# Reading an antibody interface on a phage head-tail adaptor

Target, a phage head-tail adaptor (possibly a single domain of it): MNSLTWDDTVTLIGTSGFAEDELGQQIPVTEETTVYCSKMPVSRQEFYLAGQSDIQVSEILVVHPYEYNGEKTVIFNGKKLHIIKTYQLSMDELELTCTERLGDKSG

Starting antibody Fv: VH: QVQLQQSGADLVRPGASVKLSCTASGFTIRSSRIHWVKQRPEQGLEWIGRILPRDGDTKYAPKFQDKATLTADTSSNTAYLQLSSLTSEDTAVYYCGRGRGLDSWGQGTTLTVSS VL: DIVMTQSQKLMSTSVGDRVSITCKASQIITVHLAWYQQKPGQSPKPLIYLTKNRYTGVPDRFTGSGSGTDFTLTINNVQSDDLADYFCLQDYQDPYTFGAGTKLELK

Predicted complex (target, then binder):
């Protein structure tokens, strides 16, 4: 088994508050926090299920649980991804299953 | 609650070898990296190397490649730094540190090499 | 090896002031820069990782900024407890390298 290397980074996107746009609408103020991660292979079964269910698993990333605050969106290698599943592998390892799909209306 | 407890101060003779220990509590070293750093009095910090205890993979700074050996025992949650062929230049405080970014440090072990 | 330069070895300040400690890398390290505080007889205390992320328990008057080669640790409203040595670390590539330190003292 390959060891977790922590050689990659991922930017977690959370909400820190709300602001008003030029039209008076409330929009969330995002907060970006970049943390270390390990990139894991996407398994054959996960790839296979994505092809069948129109869910596109792009990355499986391992972060430390104490750096994760329930964010649902990440930027990894310049690509915006959505966290569809979290799984705690150990006391110090939290697995994030990420997909490109879940629609992004802002540009 | 995350803690790295290092072995106590040591006084050794030139030419000898020594093995310093670093025991973790509050986390398992199997899921992290363990680094070792040397600090001489009134000098900066020097990175010696790191180990990935899950599989024993190591990397060393070039100046320490023939001086230091890093090992780990995941069953005792302990990492080790062995220094060989000691000289007065090895007199220093040695730290262990956790994680990719050195997010937790042990208290340090003072090693004195004296003839 | 990446050389980390802290051009100021000693900085004098007063309680309540704002102090900026700089660290320059000899090559681009993106955001892989950490800051540590060390008092005599103690191990380094982690302050900031990946340029701007404060560790838990670090007061928000400590802020990190920069990218590429030029990095800054800013201490707002300096307290007497902040008098210490401050080191930067690059963890972009092996071997990790540290700055020589900047000592912060009272006028």

Residues are numbered sequentially along each chain, not by an antibody convention. All structures and binding effects described here are computed, and none has been measured.

The site spans the target's S3–D7 loop, strand residues T9 and E31–Y36, and helical Y66 and E67. At the start, heavy-chain R33 and R100 hold the loop, while heavy-chain S31 and R54 reach target E93. Light-chain L50 and N53 lie along the strands, and light-chain Y49 and D91 meet target Y36. Each design is built from, and compared with, the best one so far, called the working design.

## Around target Y36 and E93

Heavy-chain G101M scores level with the working design. The glycine in CDR-H3 only grazes target Y36, whereas methionine packs against it. Light-chain H32 gains a hydrogen bond to that tyrosine, but light-chain L50 loses its packing on target T34. These changes may cancel, and glycine stays.

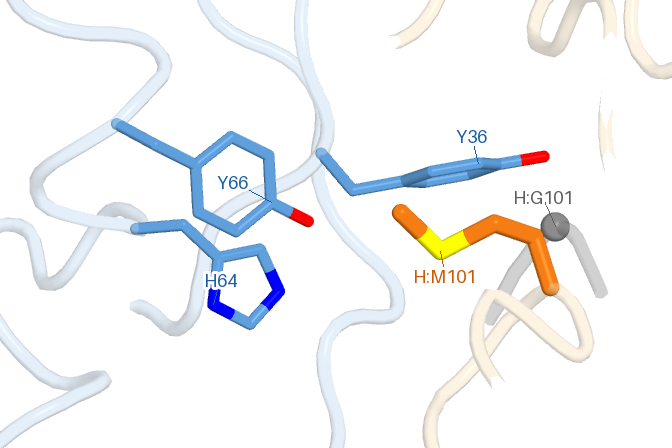
Heavy-chain G101M beside target Y36, H64 and Y66, with the old side chain gray, the new one orange and target residues blue. Each close-up shows one of several predicted models, with close polar atoms joined by dashes; the text counts only contacts that most of the models share.

Heavy-chain S31Y with light-chain Y49G and K52L is predicted to weaken binding greatly. Beforehand, the serine rests on target E93, the tyrosine packs on target Y36 and E67 and hydrogen-bonds to E67, and the lysine brushes target E32. The variant has no reliable pose, meaning its contacts cannot be read. Losing the tyrosine ring is a plausible cause, though no swap is isolated.

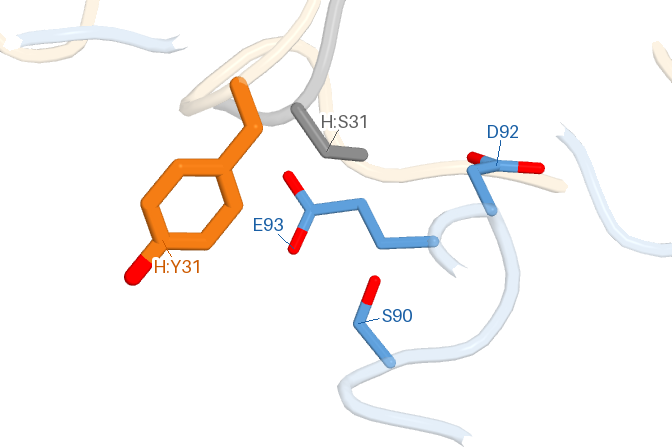
Heavy-chain S31Y, overlaid on the earlier pose, near target S90, D92 and E93.

A design combining heavy-chain S31H and R98N with light-chain N53Y scores far below the working design. Besides changing the serine against target E93, it replaces an arginine that skims target Y66 and D92 and an asparagine bonded to the backbone of target T34. Its placement is uncertain, and any of these swaps could be responsible.

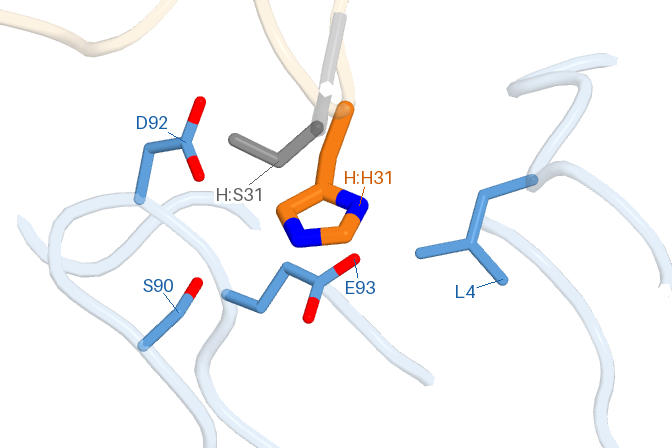
Heavy-chain S31H with target L4, S90, D92 and E93.

## Where CDR-H3 and the light chain meet the target

On its own, heavy-chain R100W sharply weakens predicted binding. This CDR-H3 arginine hydrogen-bonds to the backbone of target W6 and packs against W6 and Y36. Tryptophan yields no dependable pose. Although it offers a broad packing surface, it probably cannot reproduce arginine's flexible reach and charged, hydrogen-bonding tip.

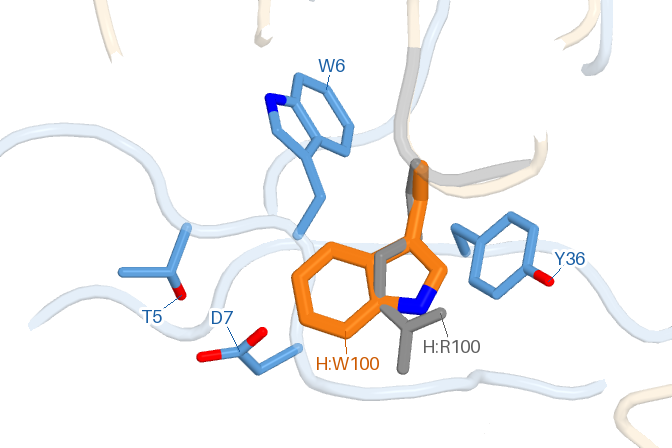
Heavy-chain R100W, placed on the earlier pose, with target T5, W6, D7 and Y36.

Light-chain L50F also scores far below the working design. The leucine, in CDR-L2, nestles against target T9, T34, V35 and Y36, and with phenylalanine the complex is no longer modelled with confidence. Both side chains are hydrophobic, so shape is the likely issue: a larger, flat ring may not fit where branched leucine does.

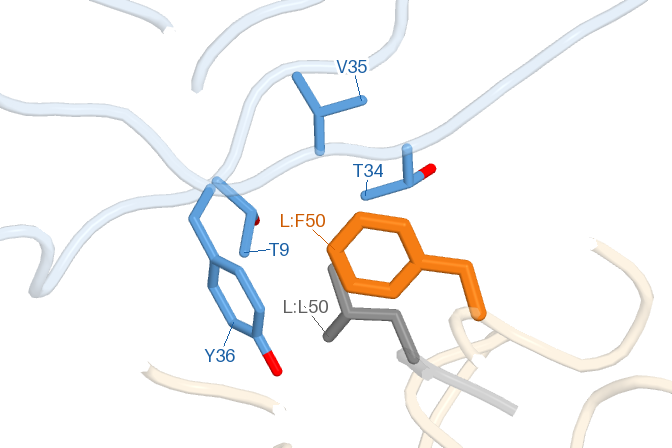
Light-chain L50F against target T9, T34, V35 and Y36.

Next door, light-chain Y49H is predicted to weaken binding. Though a framework residue, this tyrosine packs on target Y36 and E67 and hydrogen-bonds to the glutamate. Histidine leaves the pose in doubt. Its smaller, more polar ring may be a poorer match for that combined role.

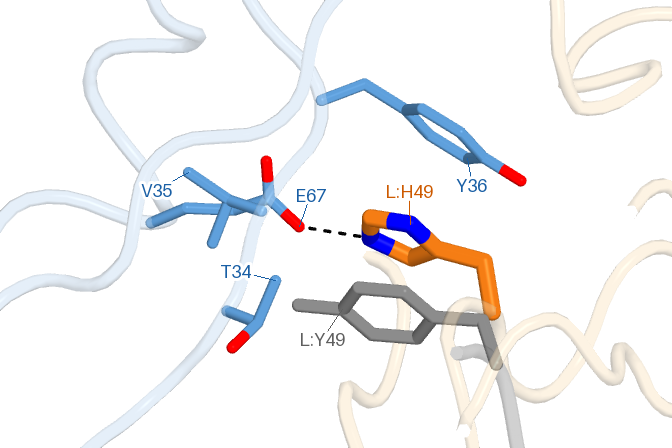
Light-chain Y49H near target T34, V35, Y36 and E67.

With heavy-chain R100Y, the design falls far below the working design. Arginine's backbone bond to target W6 and its packing on W6 and Y36 give way to an unresolved pose. Like tryptophan, tyrosine is rigid and uncharged, which suggests that an aromatic ring with a hydrogen-bond donor is not enough here.

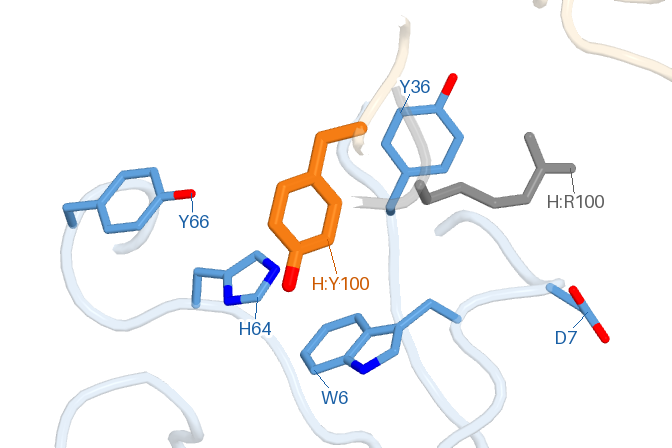
Heavy-chain R100Y among target W6, D7, Y36, H64 and Y66.

Heavy-chain G26D and T28A together with light-chain L50F bring a large predicted loss of binding. In CDR-H1, the glycine has no stable target contact and the threonine only brushes target D92, whereas the leucine sits against the strands. No trustworthy pose emerges. L50F alone gives a similar loss, so it could account for this one, and the accompanying swaps do not rescue it.

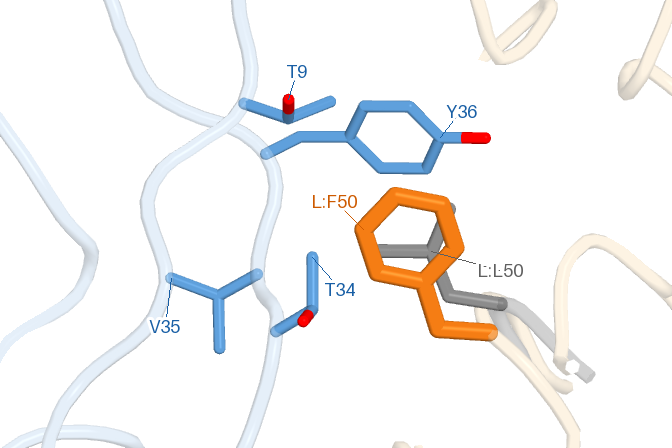
Light-chain L50F, from the combined design, beside target T9, T34, V35 and Y36.

## The region of target Y66 and D92

Heavy-chain R98E leaves predicted binding essentially unchanged. The arginine at the base of CDR-H3 makes only glancing contact with target Y66 and D92, and glutamate makes none that lasts. Tolerating a charge reversal suggests that this position contributes little to the interface. The swap is not kept.

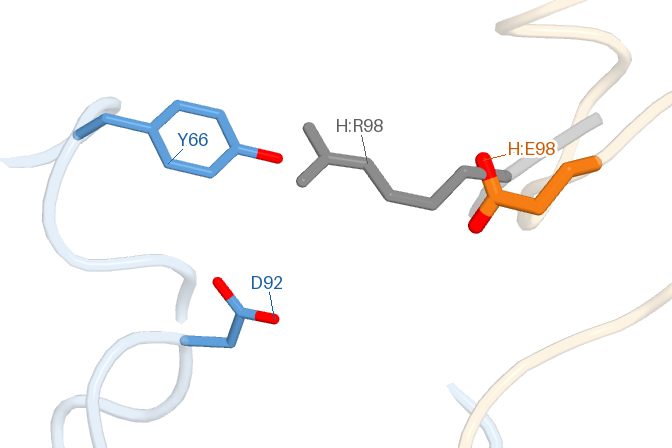
Heavy-chain R98E near target Y66 and D92.

Heavy-chain T28P scores about even with the working design. Threonine's faint contact with target D92 disappears with proline. The CDR-H1 loop seems to accept the backbone restriction without benefiting from it, so threonine remains.

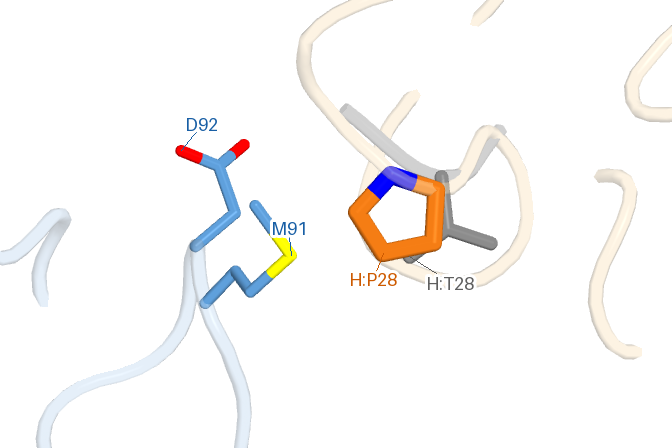
Heavy-chain T28P near target M91 and D92.

## Across the strands and helix

Combining heavy-chain R100S with light-chain Y49W and K52P is predicted to weaken binding severely. Serine shortens the side chain that reaches target W6 and Y36, tryptophan enlarges the ring against target Y36 and E67, and proline replaces the lysine near target E32. The variant cannot be placed reliably. The result fits the earlier sensitivity of heavy-chain R100 and light-chain Y49, without singling out either.

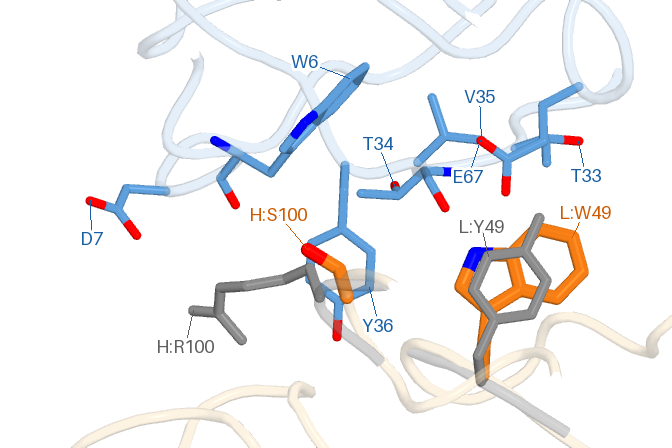
Heavy-chain R100S and light-chain Y49W, superimposed on the earlier pose, with target W6, D7, T33–Y36 and E67.

Heavy-chain D103N makes no appreciable difference to predicted binding. The CDR-H3 aspartate just reaches target Y66, while asparagine has no persistent contact, and light-chain L50 again loses its packing on target T34. Neither the charge nor that particular packing contact appears decisive. The working design stands.

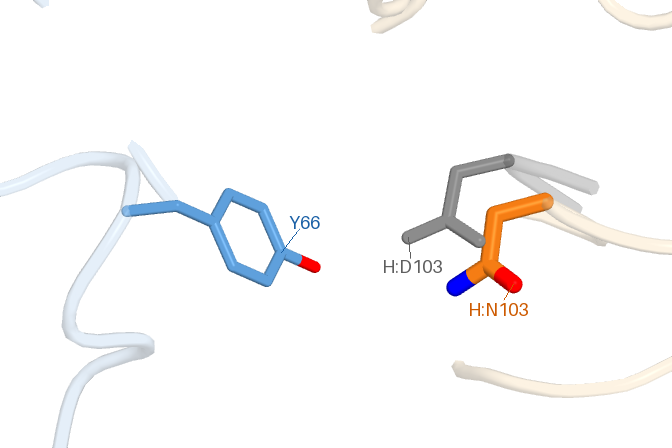
Heavy-chain D103N beside target Y66.

Light-chain N53R scores far below the working design. The CDR-L2 asparagine hydrogen-bonds to the backbone of target T34, and arginine produces no credible pose. Backbone bonds demand a particular distance and angle, which a short amide may meet better than a long side chain. That reading also fits the earlier design carrying tyrosine here.

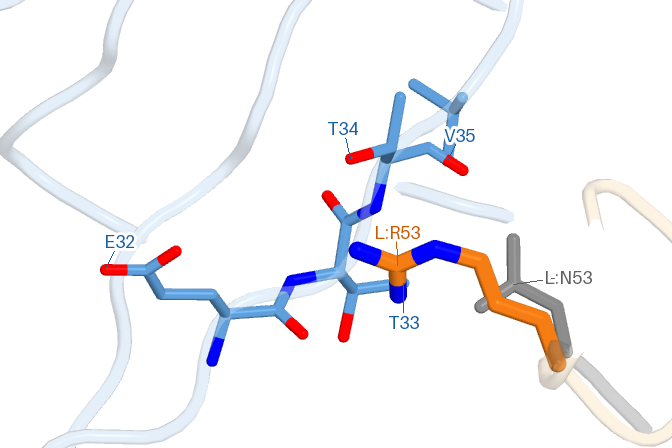
Light-chain N53R, overlaid on the earlier pose, along target E32–V35.

## The S3–D7 loop and the neighboring surface

Heavy-chain L52N is predicted to strengthen binding and becomes the working design. The CDR-H2 leucine only grazes target S3 and L4, and asparagine has no steady contact of its own. Elsewhere, heavy-chain R33 now packs on target D7, light-chain V31 packs on target T34, and light-chain K52 hydrogen-bonds to the backbone of target E32. Heavy-chain R100 loses its packing on target W6. The benefit seems indirect, perhaps because replacing leucine lets the antibody settle differently.

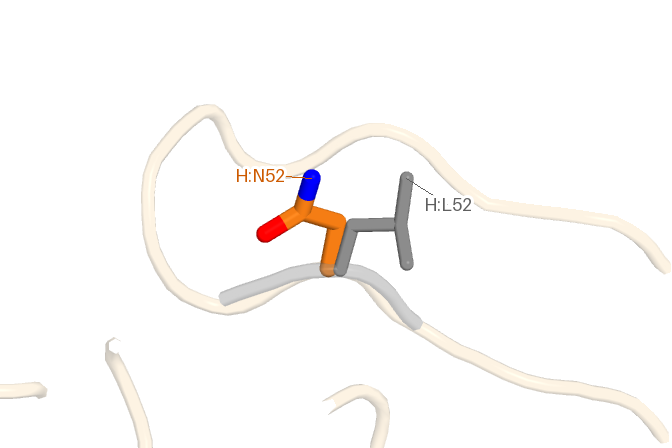
Heavy-chain L52N, with the old binder overlaid on the new pose and no target residue close enough to draw.

In this new background, light-chain Y49H again scores below the working design. This time the pose is readable, and histidine, like tyrosine, packs on target Y36 and hydrogen-bonds to target E67. The contacts therefore do not explain the loss, a reminder that the same partners need not mean an equally good fit.

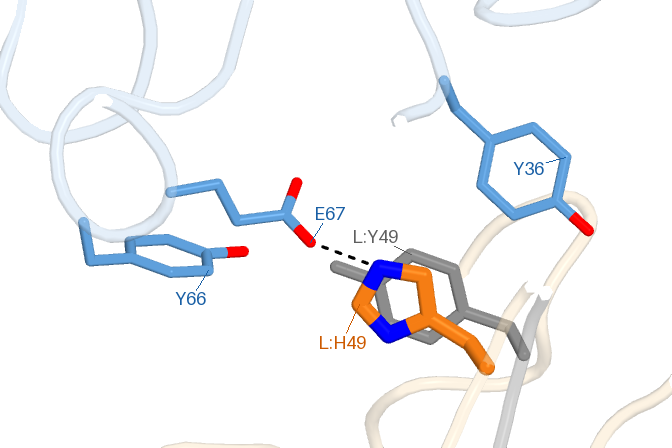
Light-chain Y49H with target Y36, Y66 and E67.

Heavy-chain S32R and N52K with light-chain D91N score far above the working design, and all are carried forward. In CDR-H1, the serine scarcely reaches target L4, but arginine packs on target T5 and W6 and hydrogen-bonds to the T5 backbone. Neighboring heavy-chain S31 gains packing on target S3 and a bond to the L4 backbone. The new lysine only brushes target D7, while the CDR-L3 asparagine keeps aspartate's hydrogen bond to target Y36.

The closer hold on the loop is an attractive explanation. Each swap also makes the antibody more positive, which may suit this acidic site. Because they arrive together, none can take the credit alone.

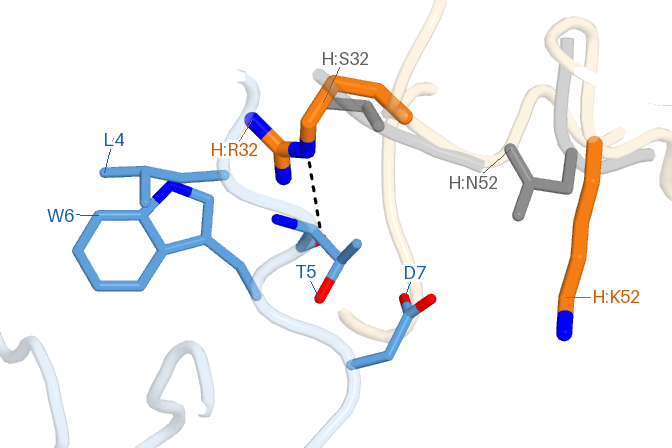
Heavy-chain S32R and N52K alongside target L4, T5, W6 and D7.

Heavy-chain R100Q is predicted to weaken binding drastically. In the current working design, the arginine bonds to the backbone of target D7 and still packs on target Y36. Glutamine gives no convincing pose. It is flexible and polar, but shorter and neutral, so arginine's combination of length and charge probably matters.

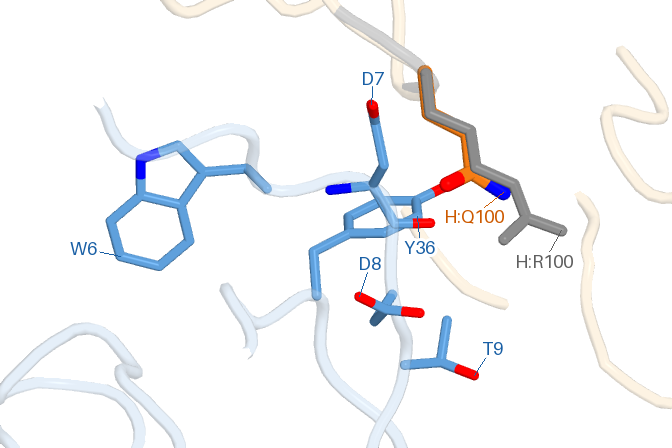
Heavy-chain R100Q, placed on the earlier pose, with target W6, D7, D8, T9 and Y36.

Heavy-chain S31P and R33V with light-chain K52L score below the working design and are not kept. Proline packs on target N2 and S3 but loses serine's bond to the L4 backbone. Valine hardly reaches target D7, where arginine packs and forms a salt bridge. The light-chain lysine by now forms a salt bridge with target E31, bonds to the E32 backbone and packs on T33, whereas leucine only skims T33. Heavy-chain R100 gains a backbone hydrogen bond to target D7, apparently too little to offset the lost polar contacts, whose separate costs are unknown.

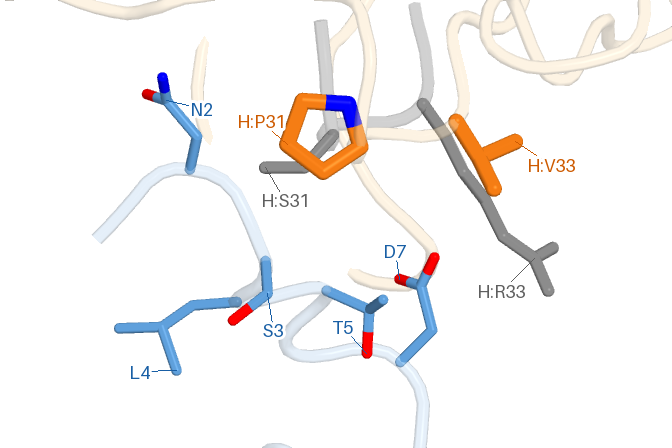
Heavy-chain S31P and R33V beside target N2, S3, L4, T5 and D7.

## The whole interface

The best design overall differs from the start by heavy-chain S32R and L52K (by way of asparagine) and light-chain D91N. It scores far above the starting antibody, and its interface is predicted with confidence.

Final antibody Fv: VH: QVQLQQSGADLVRPGASVKLSCTASGFTIRSRRIHWVKQRPEQGLEWIGRIKPRDGDTKYAPKFQDKATLTADTSSNTAYLQLSSLTSEDTAVYYCGRGRGLDSWGQGTTLTVSS VL: DIVMTQSQKLMSTSVGDRVSITCKASQIITVHLAWYQQKPGQSPKPLIYLTKNRYTGVPDRFTGSGSGTDFTLTINNVQSDDLADYFCLQNYQDPYTFGAGTKLELK

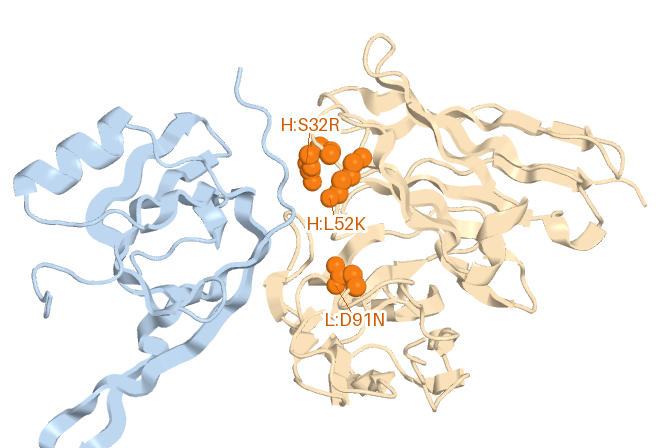
The final complex, with the target pale blue, the binder pale orange and side chains that differ from the start shown as orange spheres.

## What this target wants from a binder

Along the target's S3–D7 loop, the predictions favor side chains that hydrogen-bond to backbone and complement negative charge. Heavy-chain S31 and R32 engage the backbone of target L4 and T5, and heavy-chain R33 pairs with target D7, although these positions are only varied alongside other swaps. The evidence is strongest for arginine at heavy-chain 100, which links the loop to target Y36 and which tryptophan, tyrosine and glutamine each fail to replace. Heavy-chain 52 is predicted to do better with a polar residue than with leucine, despite little direct contact.

On the strands and helix, the predictions favor a close fit by the light chain: tyrosine at 49 for target Y36 and E67, branched leucine at 50 against target T9 and T34–Y36, and short asparagine at 53 for the target T34 backbone. Light-chain K52 supplies a positive partner for target E31, V31 packs on target T34, and N91 bonds to target Y36, though their individual value is untested.

The changes predicted to cost binding are added bulk at light-chain 50 or 53, histidine at light-chain 49, loss of heavy-chain R100, and trading the polar contacts at the loop and strand together for hydrophobic side chains. The single swaps tried at heavy-chain 28, 98, 101 and 103 offer no predicted gain.